Client: The target is YggL, a 50S ribosome-binding protein from Vibrio, with this sequence: MKNQKSKRVRKKLFLDEFAKFGVQVKFQFDYEDAQDSELFFDDFFTFLGDQDLTFYGGHSKNDFSAVVLSQGRYTSITDKERTEIENWLNTHKLCSDVVVSEVVDLKNII

The starting minibinder is: MKKEYRLEFIFEPIYDKNGKKVYELFGKIVNDEEYFIILYREDIKEVSKVMKKLLQLFKELLNQ

Backbone model:
Amino acid sequence: MKNQKSKRVRKKLFLDEFAKFGVQVKFQFDYEDAQDSELFFDDFFTFLGDQDLTFYGGHSKNDFSAVVLSQGRYTSITDKERTEIENWLNTHKLCSDVVVSEVVDLKNII
Amino acid sequence: MKKEYRLEFIFEPIYDKNGKKVYELFGKIVNDEEYFIILYREDIKEVSKVMKKLLQLFKELLNQ
Repeated sequence: MKNQKSKRVRKKLFLDEFAKFGVQVKFQFDYEDAQDSELFFDDFFTFLGDQDLTFYGGHSKNDFSAVVLSQGRYTSITDKERTEIENWLNTHKLCSDVVVSEVVDLKNII
Repeated sequence: MKKEYRLEFIFEPIYDKNGKKVYELFGKIVNDEEYFIILYREDIKEVSKVMKKLLQLFKELLNQ
């Protein structure tokens, strides 16, 4: 008999029936002007907040890479939300070379 | 010298005990030091100001 992790552990680790889906995002970001950067993050965080999206991001120099997830523990990003994220980033002048992945299982991202 | 800095952050809308949506920014600059800012705010502008400060610090560190 093979040991299966408990339901509580599977929930905590987003495994099996508790899998959570998100998207990977990469783009170039021009943060040279501090006021333009502040305005960008005002707009970006407003967009994410209105959509109930979490952004786990980081960058070196001008390269941003991130994972975007739905806020709810048992809620996954939809294909519609993926498209809205991509469109949003492509309309902002400080972002370039935008790549948004297909919706994928979080365990394959991290 | 080959030190690379990475700015990492988490932006998260969360719901408090009354169901009110608030915004949290959690950030660090990664190298040999960790530097955390945790904000619990209702106002996007406050979170954006902190993000601006993190980016300015990160830019200063990259120019060393």

Consultant: The structures, and every verdict on whether a substitution helps, hurts or leaves binding alone, are computed rather than measured.

Client: The first round puts Y15N and K21G into the binder. What happens?

Consultant: Predicted binding is weaker. Binder Y15 hydrogen-bonds to target D52 and rests against target Q71, while binder K21 forms a salt bridge with D52 and a hydrogen bond to the target's G49 backbone. N15 only grazes Q71, and G21 makes no lasting contact. Losing both polar partners of D52 probably matters, though the two substitutions' effects cannot be separated.

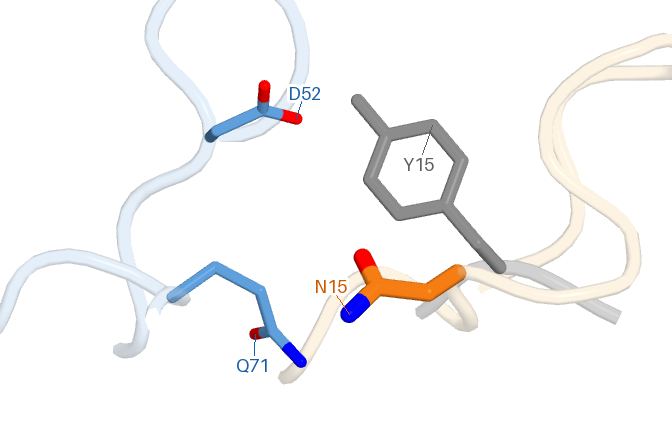
Y15N near target D52 and Q71, with the old side chain gray, the new one orange and target residues blue. Here and below, any dashes link polar atoms that lie close in one sampled model; the description keeps to bonds found in a majority of the models.

Client: What about K49A, in the binder's helix?

Consultant: Predicted binding is essentially unchanged. The lysine only brushes target E38, so there seems little to lose when alanine drops that contact. The starting design remains the running best.

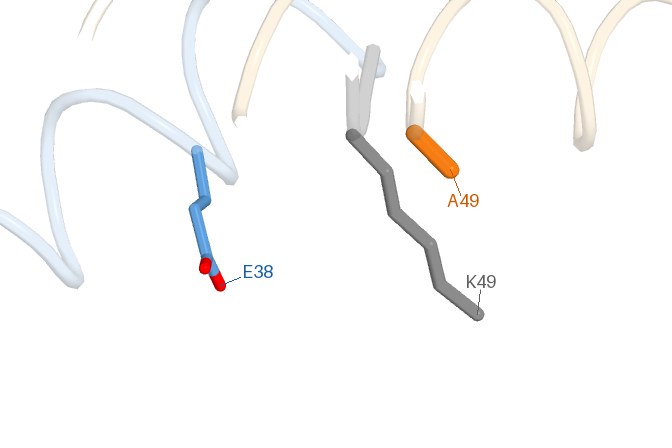
K49A beside target E38.

Client: And R6M with P13N, in the binder's first strand?

Consultant: The pair ranks worse. Binder position 6 is at the fringe of the interface with either residue. Binder P13 fits against target D52, L53 and Q71, and asparagine trades that packing for hydrogen bonds to D52 and Q71. These may be poor compensation for a compact, rigid ring, but R6M could contribute too.

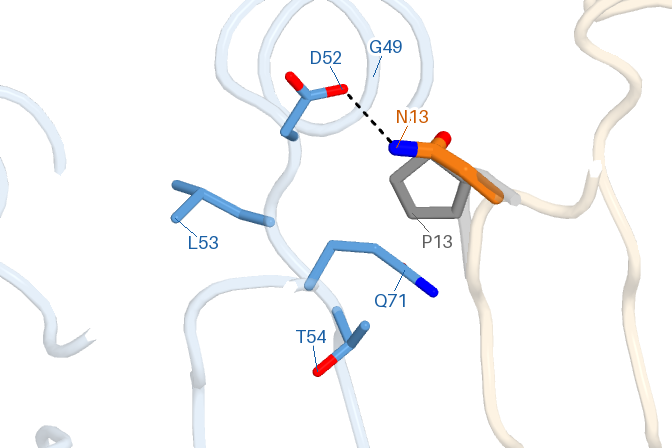
P13N among target G49, D52, L53, T54 and Q71.

Client: How does F9H fare?

Consultant: Predicted affinity is far lower. Binder F9 lies against target F45, F55, G57 and F64, and its backbone hydrogen-bonds with G57. With histidine, the binder has no reliably predicted placement. A polar ring is probably costly to bury among phenylalanines.

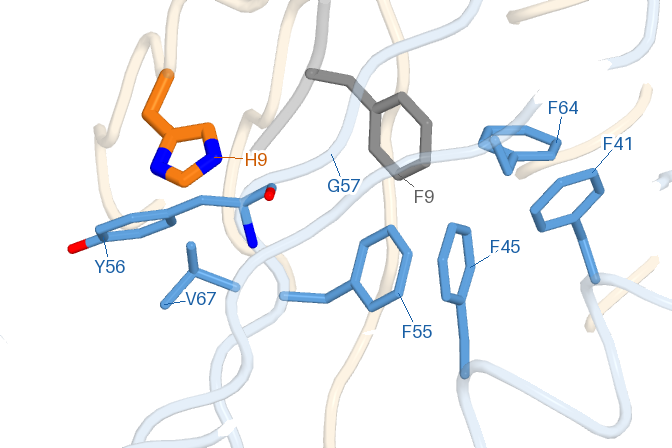
F9H laid onto the earlier design's pose, near target F41, F45, F55, G57 and F64.

Client: What does P13L do?

Consultant: It underperforms badly in silico. Proline's packing against target D52, L53 and Q71 gives way to an uncertain model of the complex. Since leucine is also nonpolar, I infer that proline's shape or backbone restraint counts here, which would fit the asparagine result as well.

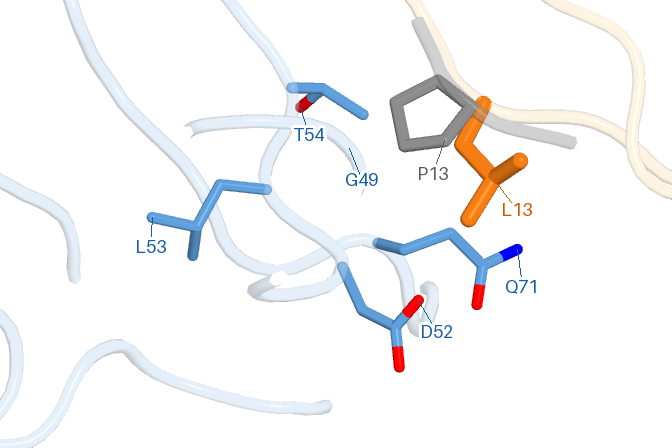
P13L near target G49, D52, L53, T54 and Q71.

Client: Next is R6Y with E8D.

Consultant: The design ranks about the same. Binder Y6 settles against target S60, which arginine hardly reached, and D8 skims target G57 and G58 just as glutamate did. Both positions look peripheral, and neither substitution is kept.

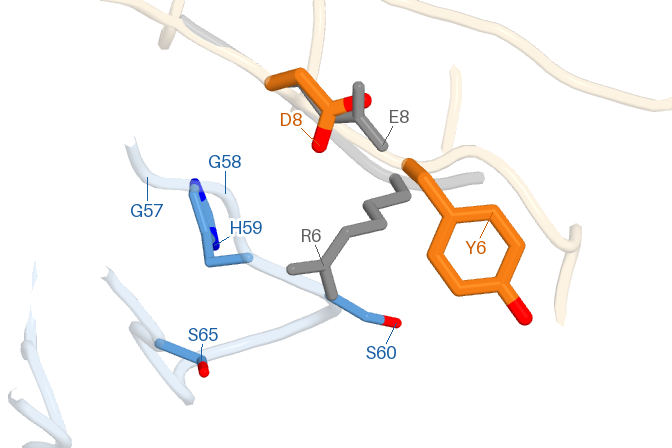
R6Y and E8D with target G57, G58, H59, S60 and S65.

Client: And F11L?

Consultant: Predicted binding is sharply reduced. Binder F11 presses on target F45 and L48 while its backbone pairs with target F55. The leucine variant cannot be placed with confidence, suggesting that this hydrophobic patch needs the broad aromatic ring.

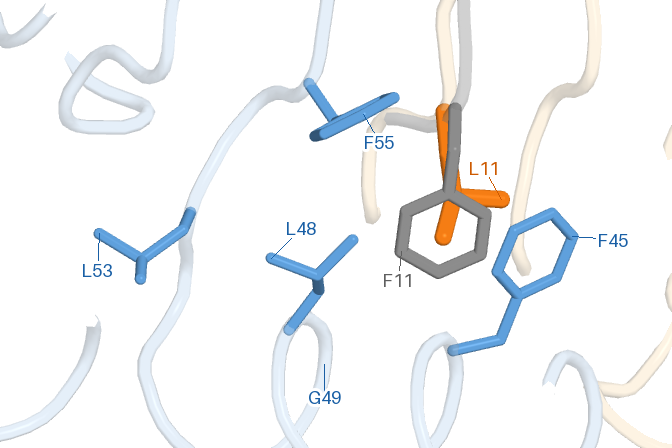
F11L near target F45, L48, G49, L53 and F55.

Client: What comes of S48A, in the binder's helix?

Consultant: Predicted binding is improved. Serine hydrogen-bonds to target D42 and to the backbone of target F41 and D42, whereas alanine simply packs against both residues. Binder K49 also gains contact with target E38, and binder F58 with target S60. Alanine favors helices and has no hydroxyl to strip of water, which may outweigh the lost hydrogen bonds. This becomes the running best.

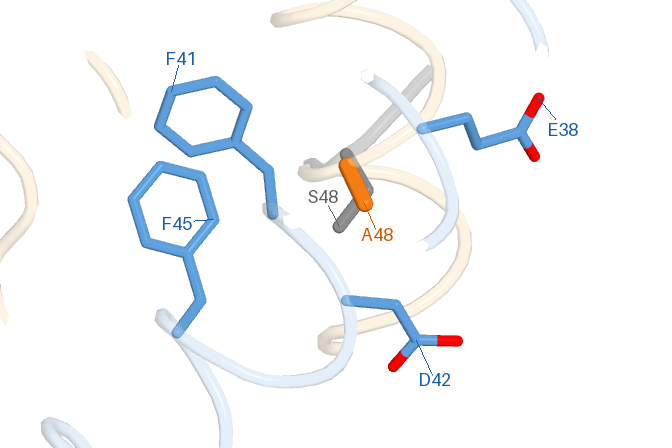
S48A facing target E38, F41, D42 and F45.

Client: On that design, what about E8H with E12K?

Consultant: Together they outperform the running best in silico, and both are carried forward. The contacts don't explain it: binder position 8 still grazes target G57 and G58, position 12 still lies on target T54, and binder P13 loses contact with target L53. Removing two negative charges may suit this acidic target, but neither substitution can be credited alone.

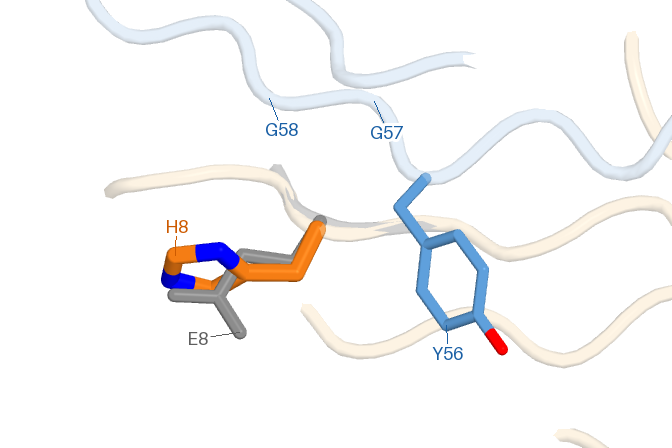
E8H beside target Y56, G57 and G58.

Client: How about K59L, near the end of the binder's helix?

Consultant: Predicted affinity is lower. Both side chains rest on target Y31. Elsewhere, binder F58 loses target S60, and binder F9 regains target F45. Lysine's charge may suit the acidic residues near Y31, though the contacts show no clear cause.

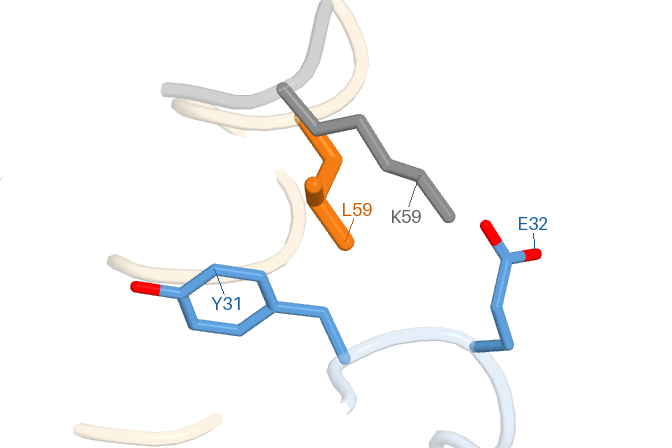
K59L beside target Y31 and E32.

Client: And F9E with K59V?

Consultant: That ranks far worse. Binder F9 had been touching target F55, G57 and F64, and binder K59 target Y31, but now no dependable arrangement emerges. Burying a charge among aromatic rings is a likely cause, although valine may add to the damage.

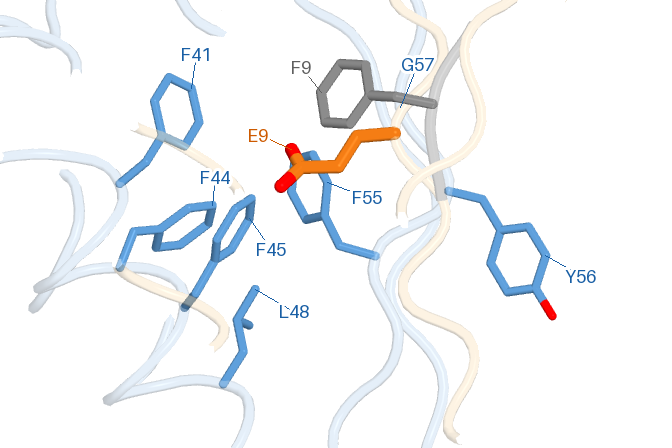
F9E laid onto the earlier design's pose, near target F41, F45, L48, F55 and G57.

Client: What is the result of E4G with F9Y?

Consultant: Predicted binding is much weaker. Binder position 4, in a loop, has no stable target contact before or after. Y9 keeps the backbone bond to target G57 and the packing on F55 and F64, and also reaches target F41. Its hydroxyl may be unwelcome in this nonpolar site, but an effect of glycine on the binder cannot be excluded.

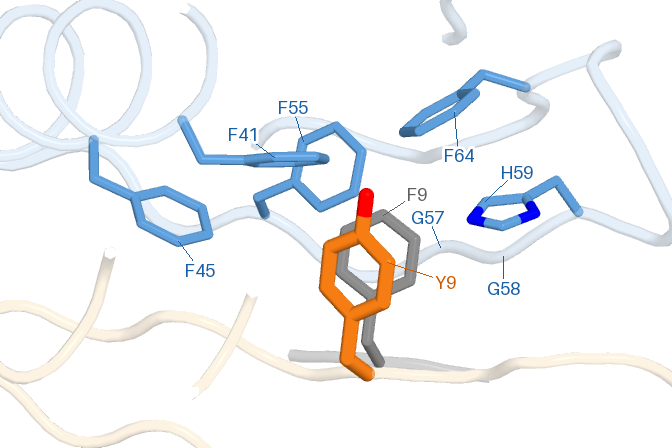
F9Y among target F41, F45, F55, G57 and F64.

Client: What does F11L do on the current running best?

Consultant: Again, predicted affinity is far lower. Here binder F11 covers target G49 as well as F45 and L48, and leucine once more leaves the complex uncertain. The substitutions kept so far apparently don't relieve the need for that ring.

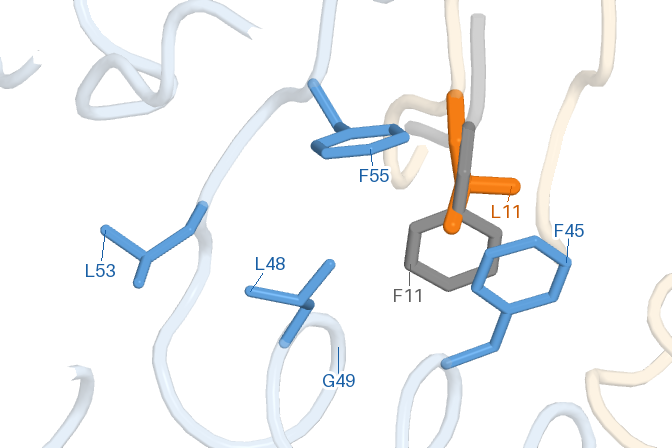
F11L with target F45, L48, G49, L53 and F55.

Client: And L7Y, in the binder's first strand?

Consultant: It underperforms by a wide margin in silico. Like leucine, tyrosine packs on target H59 and shares a backbone hydrogen bond with it. However, binder F58 loses target H59 and S60, while binder L55 gains H59. The larger ring may be disturbing how the neighboring helix sits.

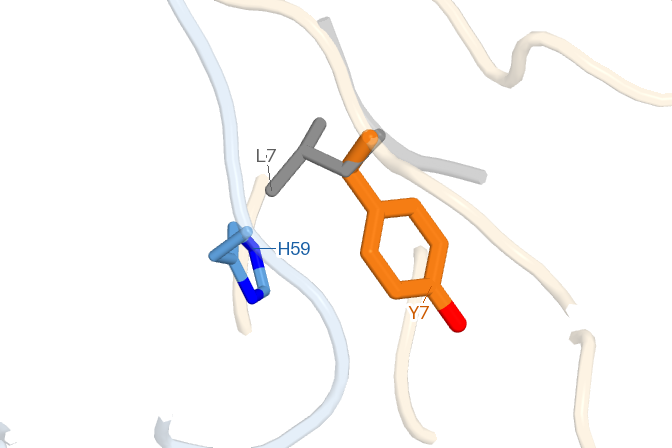
L7Y against target H59.

Client: What about F9V?

Consultant: Predicted binding is stronger, making this the running best. Valine keeps the backbone bond to target G57 but gives up the ring's packing on target F55, G57 and F64. Meanwhile binder L25, in the second strand, comes to rest on target F45. Valine suits strands, and its smaller size may let the surfaces settle together. Given the histidine, glutamate and tyrosine variants, position 9 seems to need nonpolar character more than a ring.

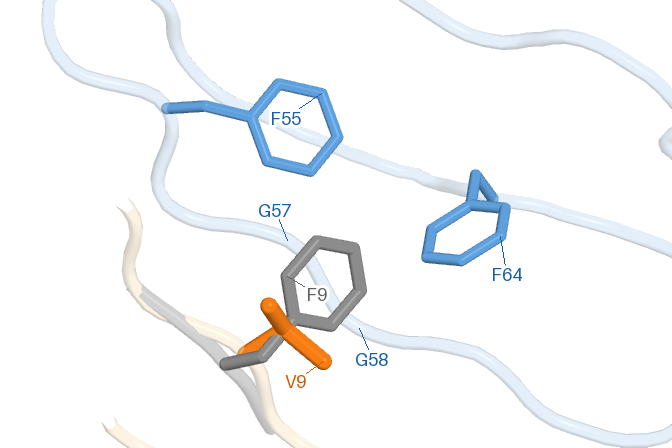
F9V near target F55, G57, G58 and F64.

Client: And K3D with L55I?

Consultant: Predicted binding is greatly reduced. Binder position 3 makes no sustained target contact either way. Binder I55 keeps leucine's contacts with target Y31 and F41 and adds F64, while binder Q56 loses target A34. Isoleucine's branching may fit the helix poorly, or the added negative charge may hurt; the contacts don't settle it.

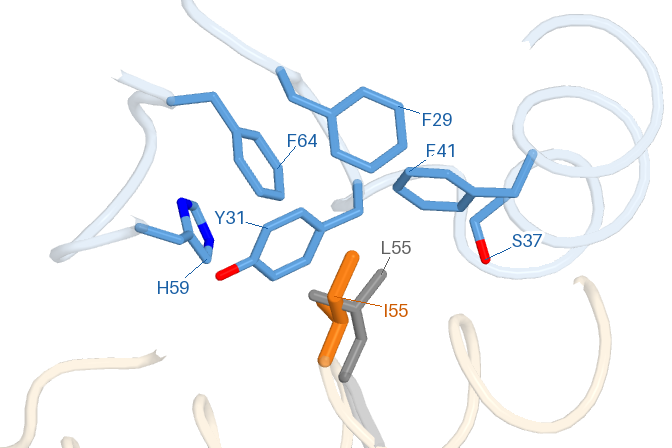
L55I among target F29, Y31, S37, F41, H59 and F64.

Client: Which design is best overall?

Consultant: The one carrying E8H, F9V, E12K and S48A, which ranks far better than the start and has a confidently predicted interface. Its sequence is: MKKEYRLHVIFKPIYDKNGKKVYELFGKIVNDEEYFIILYREDIKEVAKVMKKLLQLFKELLNQ

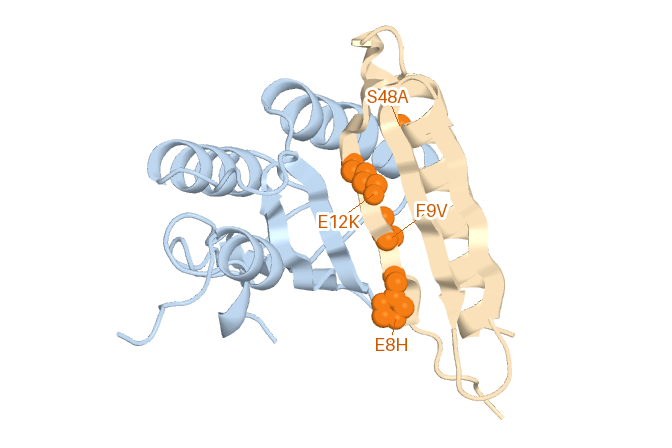
The final complex, with the target pale blue, the binder pale orange and side chains that differ from the start as orange spheres.

Client: So what does this target want from a binder?

Consultant: The predictions favor a strand that pairs with target H59, G57 and F55 through the backbone of binder L7, V9 and F11. They prefer leucine over tyrosine at 7, a small nonpolar residue at 9, phenylalanine at 11 and proline at 13. Binder Y15 and K21 supply polar partners for target D52.

Alongside, binder L25 and the helix residues I44, V47, A48, M51 and L55 cover target F41 and F45, with alanine preferred over serine at 48. Binder K45 and K52 form salt bridges with target D42 and E38, and lysine is favored over leucine at 59, against target Y31. Less negative charge across binder positions 8 and 12 also appears helpful.

The predictions argue against polar or charged groups at binder position 9, replacing F11 or P13 with leucine, adding bulk at 7, and stripping away both partners of target D52.